# Antibody variants against an immunity protein 35 domain

The target is a bacterial immunity protein 35 domain-containing protein.

Target sequence: MAEIASTETVLEGRWLSSGGTVHADDVALRIQRLIDHHLKFVASRDGGWAKLYRDPVDGRFWELSYPMSEMHGGGPPRLESISAAILRTRYGNAEV

Starting antibody Fv, numbered sequentially along each chain: VH: QITLKESGPTLVKPTQTLTLTCTFSGFSLSTSKEGVSWIRQPPGKALEWLASILLEVLKLYNPSLKSRLTVTKDTSKNQVVLTMTNMDPVDTATYYCAREYSYAFDYWGQGTLVTVSS VL: DIQMTQSPSSLSTSVGDRVTITCRASQDIRKNLAWYQQKPGKAPKLLIYDASTLQSGVASRFSGSGSGTDFTFTISSLQPEDVATYFCQQDVDYGLTFGQGTKLEIK

Here is the predicted structure of the unmutated complex.
């Protein structure tokens, strides 16, 4: 069963503001569900600010990152499928 | 069609380094998305995961054994190699290589018994 | 790491009987659980993955169920060739761990 379509390569969360509070949009919530219930954690880098996951269904690798890390709480999450070449560059000596 | 075969020494002395090779037939390690793992089984005991290699660049190790293990992949020979340093009698076990598929291991080698004894 | 506890450790029953083996995880592993059969001197054989999905080529008398922490493996009608040790395996995140096994014999 494919939790992520083969055509999807980037999921980018956003924070929404309502009544003076900040909350996750639907994509940010989906990213959280995917990392909690579907994707298999593989490795981290950048002190834990980037995390690598693998989709066990199709074998693709996904990197979780926080491109607006200066925001409160580290900002909204981004989940991006990365190629083997990028994987080699960023995670060549990955840790469990 | 798909087969895995472990090869290497069957008797090792304490403190020596064990090197085991897993040779694949029926699929190519250079084009496969599946992971390859080493798993051992002491006589009469549970299986224990040792190491995995994904896309030759990602190497994952059992944390309790990480300092003693190295896994490498040679796609030109369709082989995966495990090295385990400082062998001890408690490391006596049957060593398997296996292919990962969908959270599980769908193909296993026949296993090789490695005895560590003085 | 995630500890897997199987019950019972051994079981002796008759051909045709229903066999039930349980596996309990020390924490939530969703449906990331596999069941294996291992005969003496042989490599493990994958029977079930994703808790309940039967591997291709495996007899329909084998089944699995459960999610979270409690999982059940069932043989609906024991056959002579089913004499083996059965064990579960989890693969949540990393740090693969296996149950200690259940030895199944025929009376």
């Amino acid at each position: 069963m494919a939790e992520i379509a083969s055509t999807e390569t980037v999921l980018e969360g956003r924070w929404l503001s309502s009544g003076g509070t900040v909350h996750a949009d639907d994509v940010a919530l989906r990213i959280q569900r995917l990392i909690d219930h579907h994707l298999k954690f593989v490795a981290s880098r950048d002190g834990g600010w980037a995390k690598l996951y693998r989709d066990p269904v199709d074998g693709r690798f996904w990197e979780l990152s926080y491109p607006m890390s200066e925001m409160h709480g580290g900002g909204p999450p981004r989940l991006e499928s990365i190629s083997a070449a990028i994987l080699r560059t960023r995670y060549g000596n990955a840790e469990v | 069609q798909i087969t895995l075969k472990e090869s290497g020494p069957t008797l090792v002395k304490p403190t020596q380094t064990l090197t085991l090779t897993c040779t694949f037939s029926g699929f190519s390690l250079s084009t496969s998305k599946e992971g390859v793992s080493w798993i051992r089984q002491p006589p009469g005991k549970a299986l224990e995961w040792l190491a995995s290699i994904l896309l030759e660049v990602l190497k994952l190790y059992n944390p309790s054994l990480k300092s003693r293990l190295t896994v490498t992949k040679d796609t030109s020979k369709n082989q995966v190699v495990l090295t385990m340093t400082n062998m001890d009698p408690v490391d006596t076990a049957t060593y398997y290589c296996a292919r990962e598929y969908s959270y599980a291991f769908d193909y296993w080698g026949q296993g090789t018994l490695v005895t560590v004894s003085s | 790491d995630i500890q897997m506890t199987q019950s019972p450790s051994s079981l002796s029953t008759s051909v045709g009987d229903r066999v039930t083996i349980t596996c309990r995880a020390s924490q939530d592993i969703r449906k990331n659980l596999a069941w294996y059969q291992q005969k003496p001197g042989k490599a493990p054989k994958l029977l079930i993955y994703d808790a309940s999905t039967l591997q291709s080529g495996v007899a329909s008398r084998f089944s699995g169920s459960g999610s979270g922490t409690d999982f059940t493996f069932t043989i609906s009608s024991l056959q002579p060739e089913d004499v083996a040790t059965y064990f579960c395996q989890q693969d949540v995140d990393y740090g693969l761990t296996f149950g200690q096994g259940t030895k199944l014999e025929i009376k």

All structures and outcomes here are computed predictions, untested by experiment.

## The heavy-chain and light-chain loops

True or false: heavy-chain Y103→R strengthens predicted binding to the target.

Result: False; predicted binding gets weaker, and the starting antibody remains the incumbent. A positive charge replaces an aromatic ring in CDR-H3, but neither antibody can be placed reliably on the target, so contacts offer no explanation.

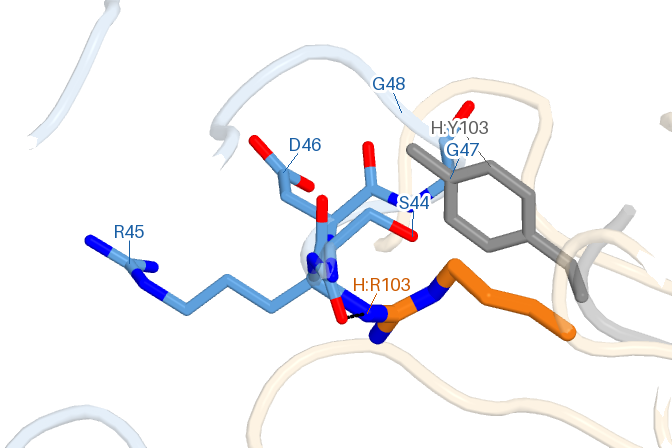
Heavy-chain Y103→R is overlaid near target R45 and D46, with the old side chain gray, the new one orange and target residues blue. Each close-up shows one of several predicted models, with close polar atoms joined by dashes; a bond that most other predictions lack is treated as absent in the text.

If we make heavy-chain L58→F and light-chain D93→P, do we lose predicted affinity?

Result: Yes, it falls. CDR-H2 gains an aromatic ring, while CDR-L3 trades an acid for rigid proline. The binding geometry is uncertain, and the two effects cannot be separated.

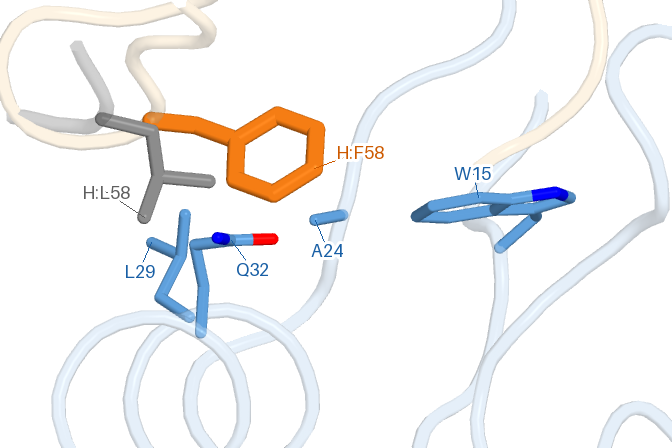
Heavy-chain L58→F is overlaid near target W15, L29 and Q32.

Is the heavy-chain G35→N design expected to bind less or more avidly than the incumbent?

Result: Less avidly. Adding a side chain may crowd CDR-H1 or restrict its backbone, though there is no dependable pose to confirm this.

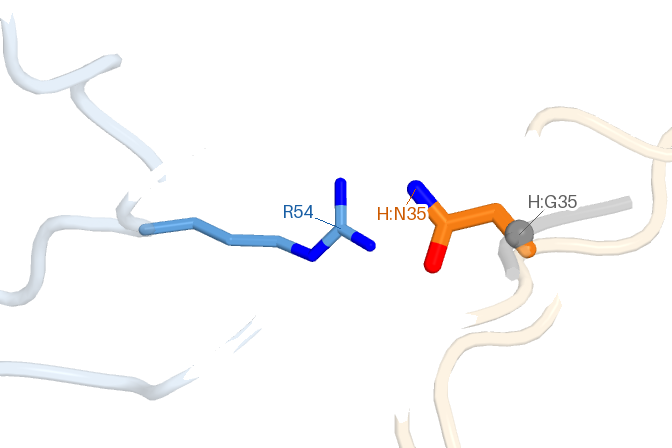
Heavy-chain G35→N is shown with target R54.

True or false: heavy-chain E34→L improves modelled binding.

Result: False; it weakens. This CDR-H1 position goes from acidic to hydrophobic, but what it faces on the target is unresolved.

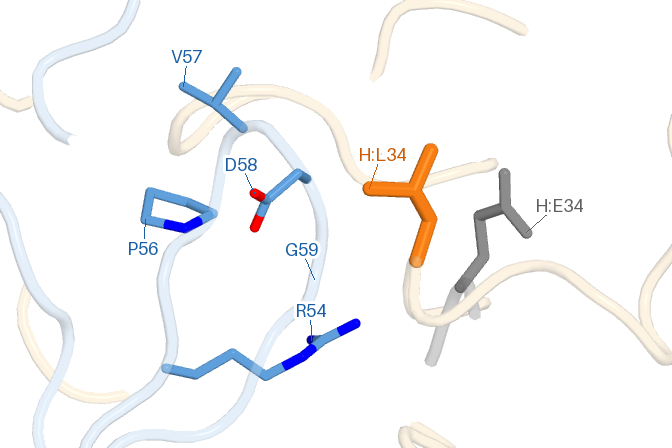
Heavy-chain E34→L appears with target R54, P56 and D58.

Does combining heavy-chain L58→R with light-chain R30→Y and L96→I cost affinity?

Result: Yes, predicted affinity drops. CDR-H2 gains a positive charge, CDR-L1 loses one, and a CDR-L3 side chain branches differently. With placement still uncertain, none can be singled out.

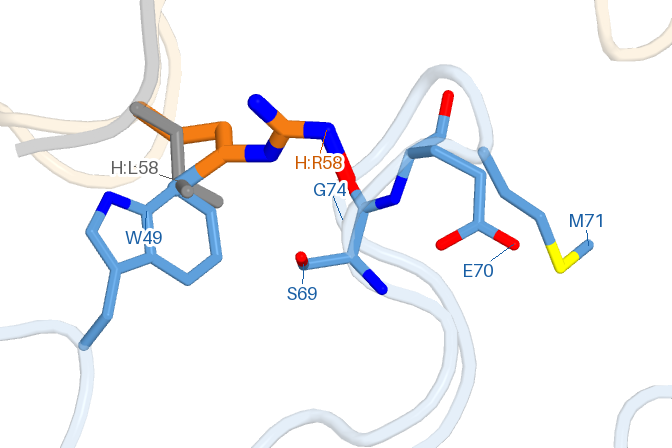
Heavy-chain L58→R is overlaid near target W49, E70 and M71.

Is predicted binding less or more avid with light-chain R30→L alone?

Result: Less avid. Leucine removes arginine's charge and side-chain hydrogen-bond donors from CDR-L1. These may matter, although the model settles on no target partner for them.

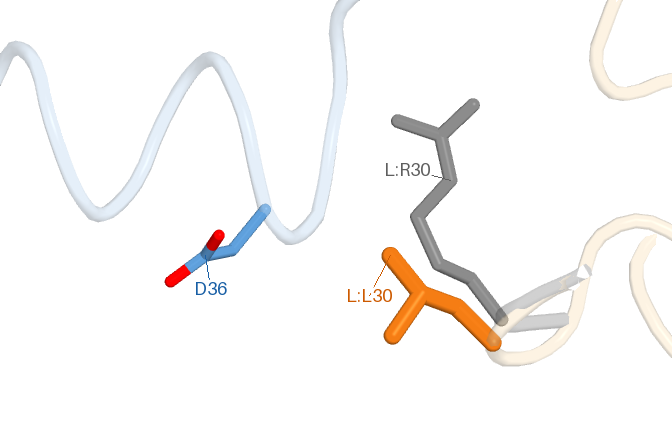
Light-chain R30→L is overlaid near target D36.

True or false: light-chain R30→D tightens computed binding.

Result: False; it loosens, again without a trustworthy pose. Since a hydrophobic and an acidic replacement both fall behind, arginine's reach, donors or positive charge may be useful here.

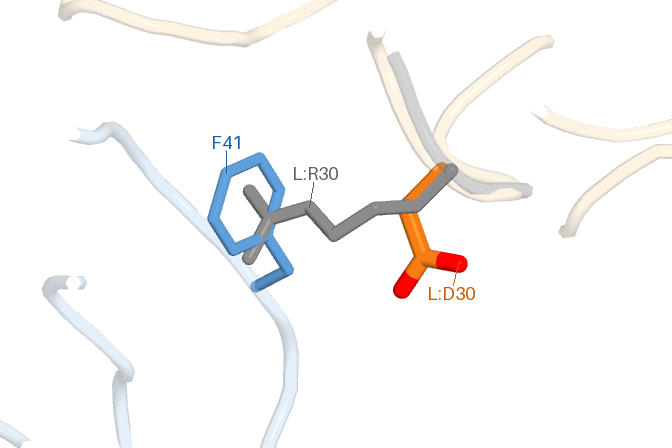
Light-chain R30→D is overlaid near target F41.

If we make heavy-chain E100→D and S102→L with light-chain G95→P, do we lose affinity?

Result: No, predicted affinity rises greatly, and this design becomes the incumbent. The model now gives a credible pose: heavy-chain L102 rests against target P56, and light-chain P95 against target V96, while heavy-chain D100 makes no consistent target contact. Nonpolar packing and a stiffer CDR-L3 plausibly help, but the credit belongs to the three changes as a group.

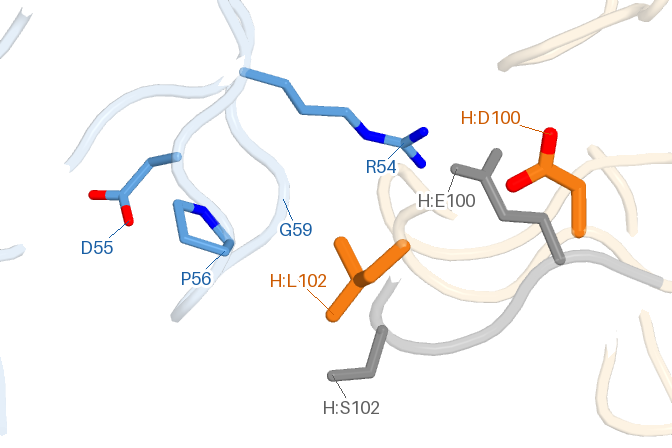
Heavy-chain S102→L and E100→D are overlaid near target R54, D55 and P56.

## Around the target's strands and adjoining loops

Does a design with heavy-chain K33→R and V57→D plus light-chain Y94→G bind less or more avidly than the incumbent?

Result: Far less avidly, the model predicts, and the pose becomes unreliable. In the incumbent, heavy-chain K33 hydrogen-bonds with target R54 and V57 and lies against D58. Heavy-chain V57 touches target A84 and R88, and light-chain Y94 covers target V42 and V96. Putting a charge into one packing site and stripping the ring from another could both be costly.

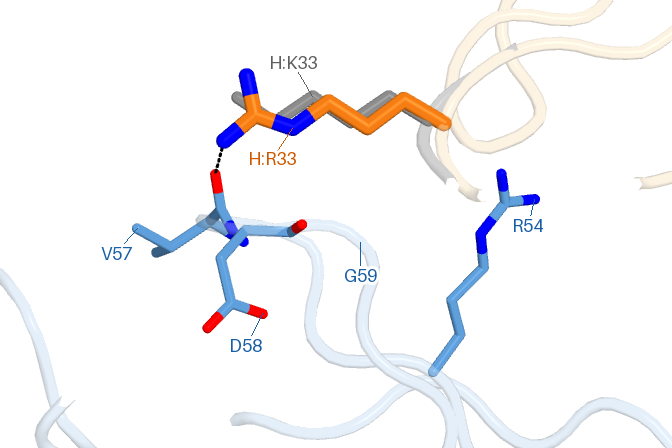
Heavy-chain K33→R is shown with target R54, V57 and D58.

True or false: heavy-chain Y103→F strengthens predicted binding.

Result: False; it is essentially unchanged, and the incumbent stays. Tyrosine hydrogen-bonds to the backbone of target K40 and F41 and packs against both, as well as R54. Phenylalanine, lacking the hydroxyl, keeps only the K40 and R54 packing. Those hydrogen bonds apparently bring little net benefit.

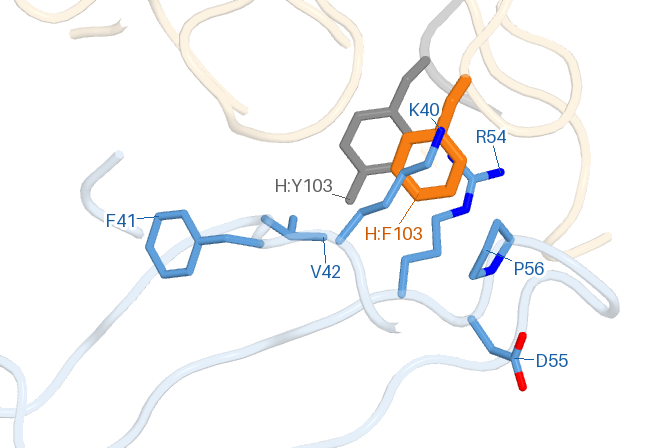
Heavy-chain Y103→F appears with target K40, F41 and R54.

If we make light-chain N32→F, do we give up affinity?

Result: Yes, computed affinity falls. This CDR-L1 residue exchanges a hydrogen bond to target K40 for packing against K40 and P56. Heavy-chain Y103 takes over contact with target P56 from heavy-chain L102 but loses its bond to the K40 backbone, and heavy-chain K33 loses its bond to target V57. The bulky ring seems to unsettle a polar network.

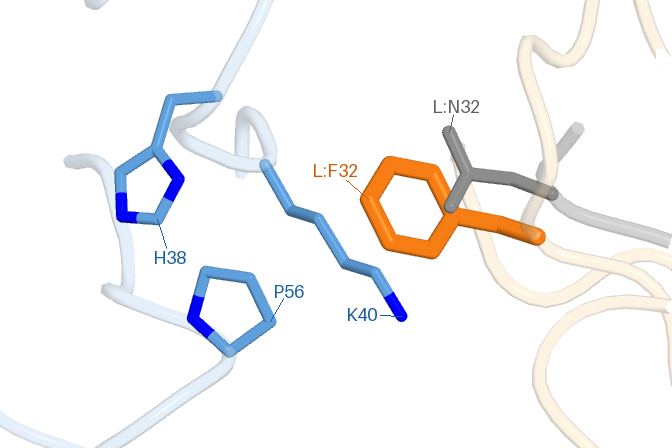
Light-chain N32→F is shown with target H38, K40 and P56.

With heavy-chain L58→D and L102→E plus light-chain V92→Y, is expected binding less or more avid?

Result: Far less avid, with no reliable placement. Beforehand, heavy-chain L58 nestles against target F61 and Y91, heavy-chain L102 touches target P56, and light-chain V92 pairs backbone to backbone with target F41. Aspartate seems poorly suited to that aromatic patch, and tyrosine may crowd the pairing, but this design isolates neither effect.

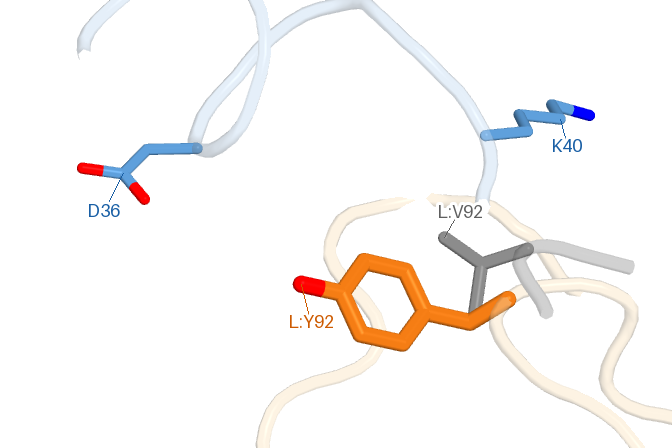
Light-chain V92→Y is laid onto the earlier pose near target D36 and K40.

## CDR-L3 and CDR-H3 beside target K40 and F41

True or false: light-chain D93→S strengthens modelled binding.

Result: True, it improves, and the change enters the incumbent. Aspartate both touches target F41 and hydrogen-bonds to its backbone; serine keeps just the packing. A small, neutral side chain may be easier to bury here than a charged one, outweighing the lost bond.

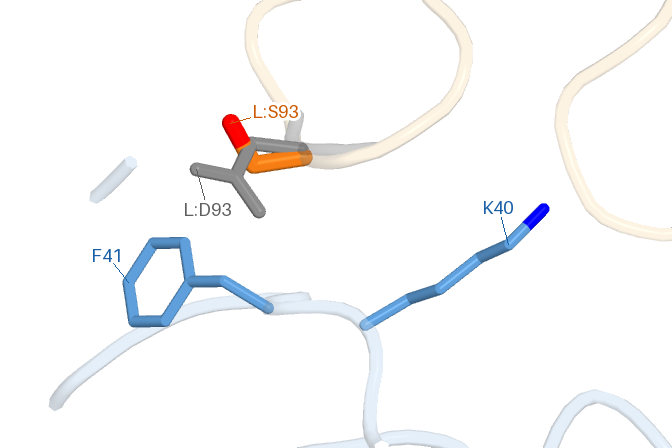
Light-chain D93→S appears with target K40 and F41.

If we make heavy-chain L102→E and Y103→G, do we lose affinity?

Result: No, we gain predicted affinity, and both changes carry forward. Heavy-chain E102 keeps the contact with target P56 and adds a hydrogen bond from its own backbone to target K40. Heavy-chain G103 gives up tyrosine's bonds and packing, merely grazing target R54.

Elsewhere, heavy-chain S32 switches its hydrogen bond from the backbone of target D58 to G59 and meets target F61, which heavy-chain L54 leaves. Heavy-chain K33 also reaches target G59. Removing the ring may let the loops settle differently, though neither change is tested alone.

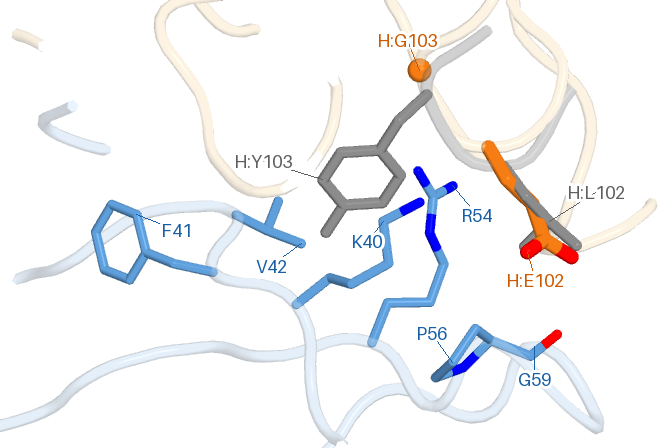
Heavy-chain L102→E and Y103→G are shown with target K40, R54 and P56.

Do heavy-chain K33→R and E102→L with light-chain V92→K give less or more avid binding?

Result: About equally avid in the prediction, so the incumbent stands. Heavy-chain R33 keeps the contacts with target V57 and D58 but drops G59. Heavy-chain L102 retains the backbone bond to target K40 while leaning on R54 instead of P56, and light-chain K92 still pairs with target F41. Heavy-chain L54 and V57 gain contact with target F61 and A84, respectively. Bonds made through the backbone may explain this tolerance, although the changes could also offset one another.

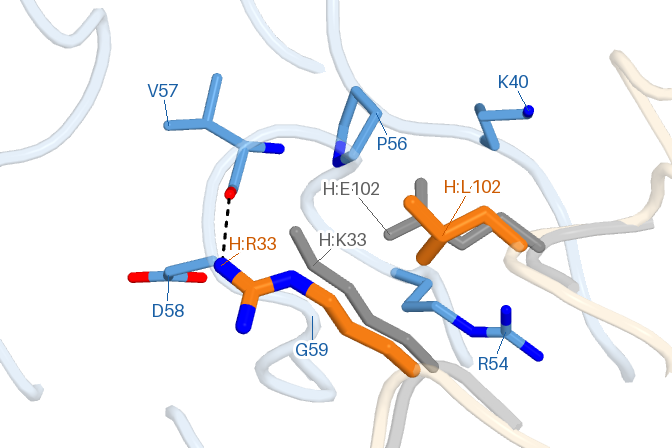
Heavy-chain K33→R and E102→L appear with target K40, R54, P56 and D58.

True or false: light-chain S93→L improves predicted binding.

Result: False; it becomes much weaker, and serine stays. Both residues touch target F41, and the only contact lost is between heavy-chain framework W49 and target V96. Leucine's bulk may shift the fit, but the contacts do not fully explain so large a drop.

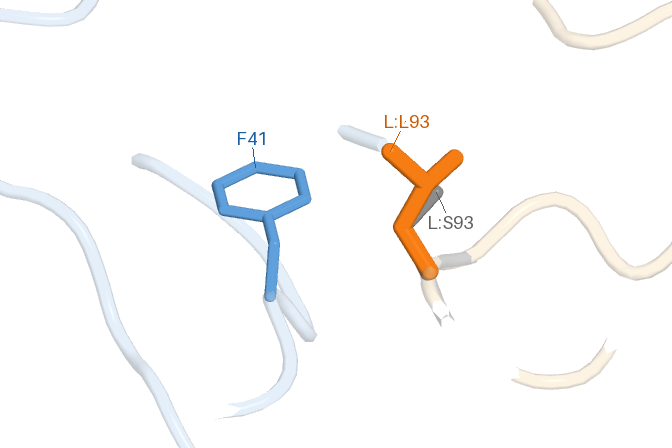
Light-chain S93→L is shown with target F41.

## The whole interface

The best design carries heavy-chain E100→D, S102→E and Y103→G with light-chain D93→S and G95→P. It is predicted to bind far better than the start, through a confidently modelled interface.

Its sequence: VH: QITLKESGPTLVKPTQTLTLTCTFSGFSLSTSKEGVSWIRQPPGKALEWLASILLEVLKLYNPSLKSRLTVTKDTSKNQVVLTMTNMDPVDTATYYCARDYEGAFDYWGQGTLVTVSS VL: DIQMTQSPSSLSTSVGDRVTITCRASQDIRKNLAWYQQKPGKAPKLLIYDASTLQSGVASRFSGSGSGTDFTFTISSLQPEDVATYFCQQDVSYPLTFGQGTKLEIK

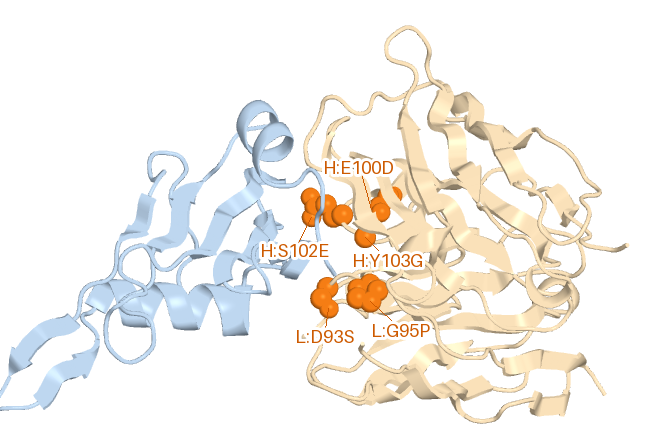
The final complex shows the target in pale blue and the antibody in pale orange, with side chains that differ from the start as orange spheres.

The predictions favor a binder organized around target K40 and F41. Light-chain V92 and Y94 pair with the F41 backbone, while K40 forms a salt bridge with light-chain D91 and a hydrogen bond with the heavy-chain E102 backbone. Nearby, they favor small, neutral serine at light-chain 93 and polar asparagine at light-chain 32. Arginine is preferred at light-chain 30, where it bonds to the backbone of target I35, D36, H38 and L39. Heavy-chain 103 needs no ring, and with glycine there, heavy-chain 102 accommodates glutamate or leucine.

Two target patches appear to want nonpolar partners. Target V42 and V96 meet light-chain Y94 and heavy-chain L60, with light-chain P95 and heavy-chain W49 and P63 also surrounding V96. Target L52, F61 and Y91 receive heavy-chain L58, with heavy-chain L55 and V57 extending the contact to target A84 and R88.

The predictions argue against bulky hydrophobic residues at light-chain 32 and 93, and against leucine or aspartate at light-chain 30. Less certainly, because the evidence comes from combined changes, they disfavor acids at heavy-chain 57 and 58, tyrosine at light-chain 92 and loss of the light-chain Y94 ring.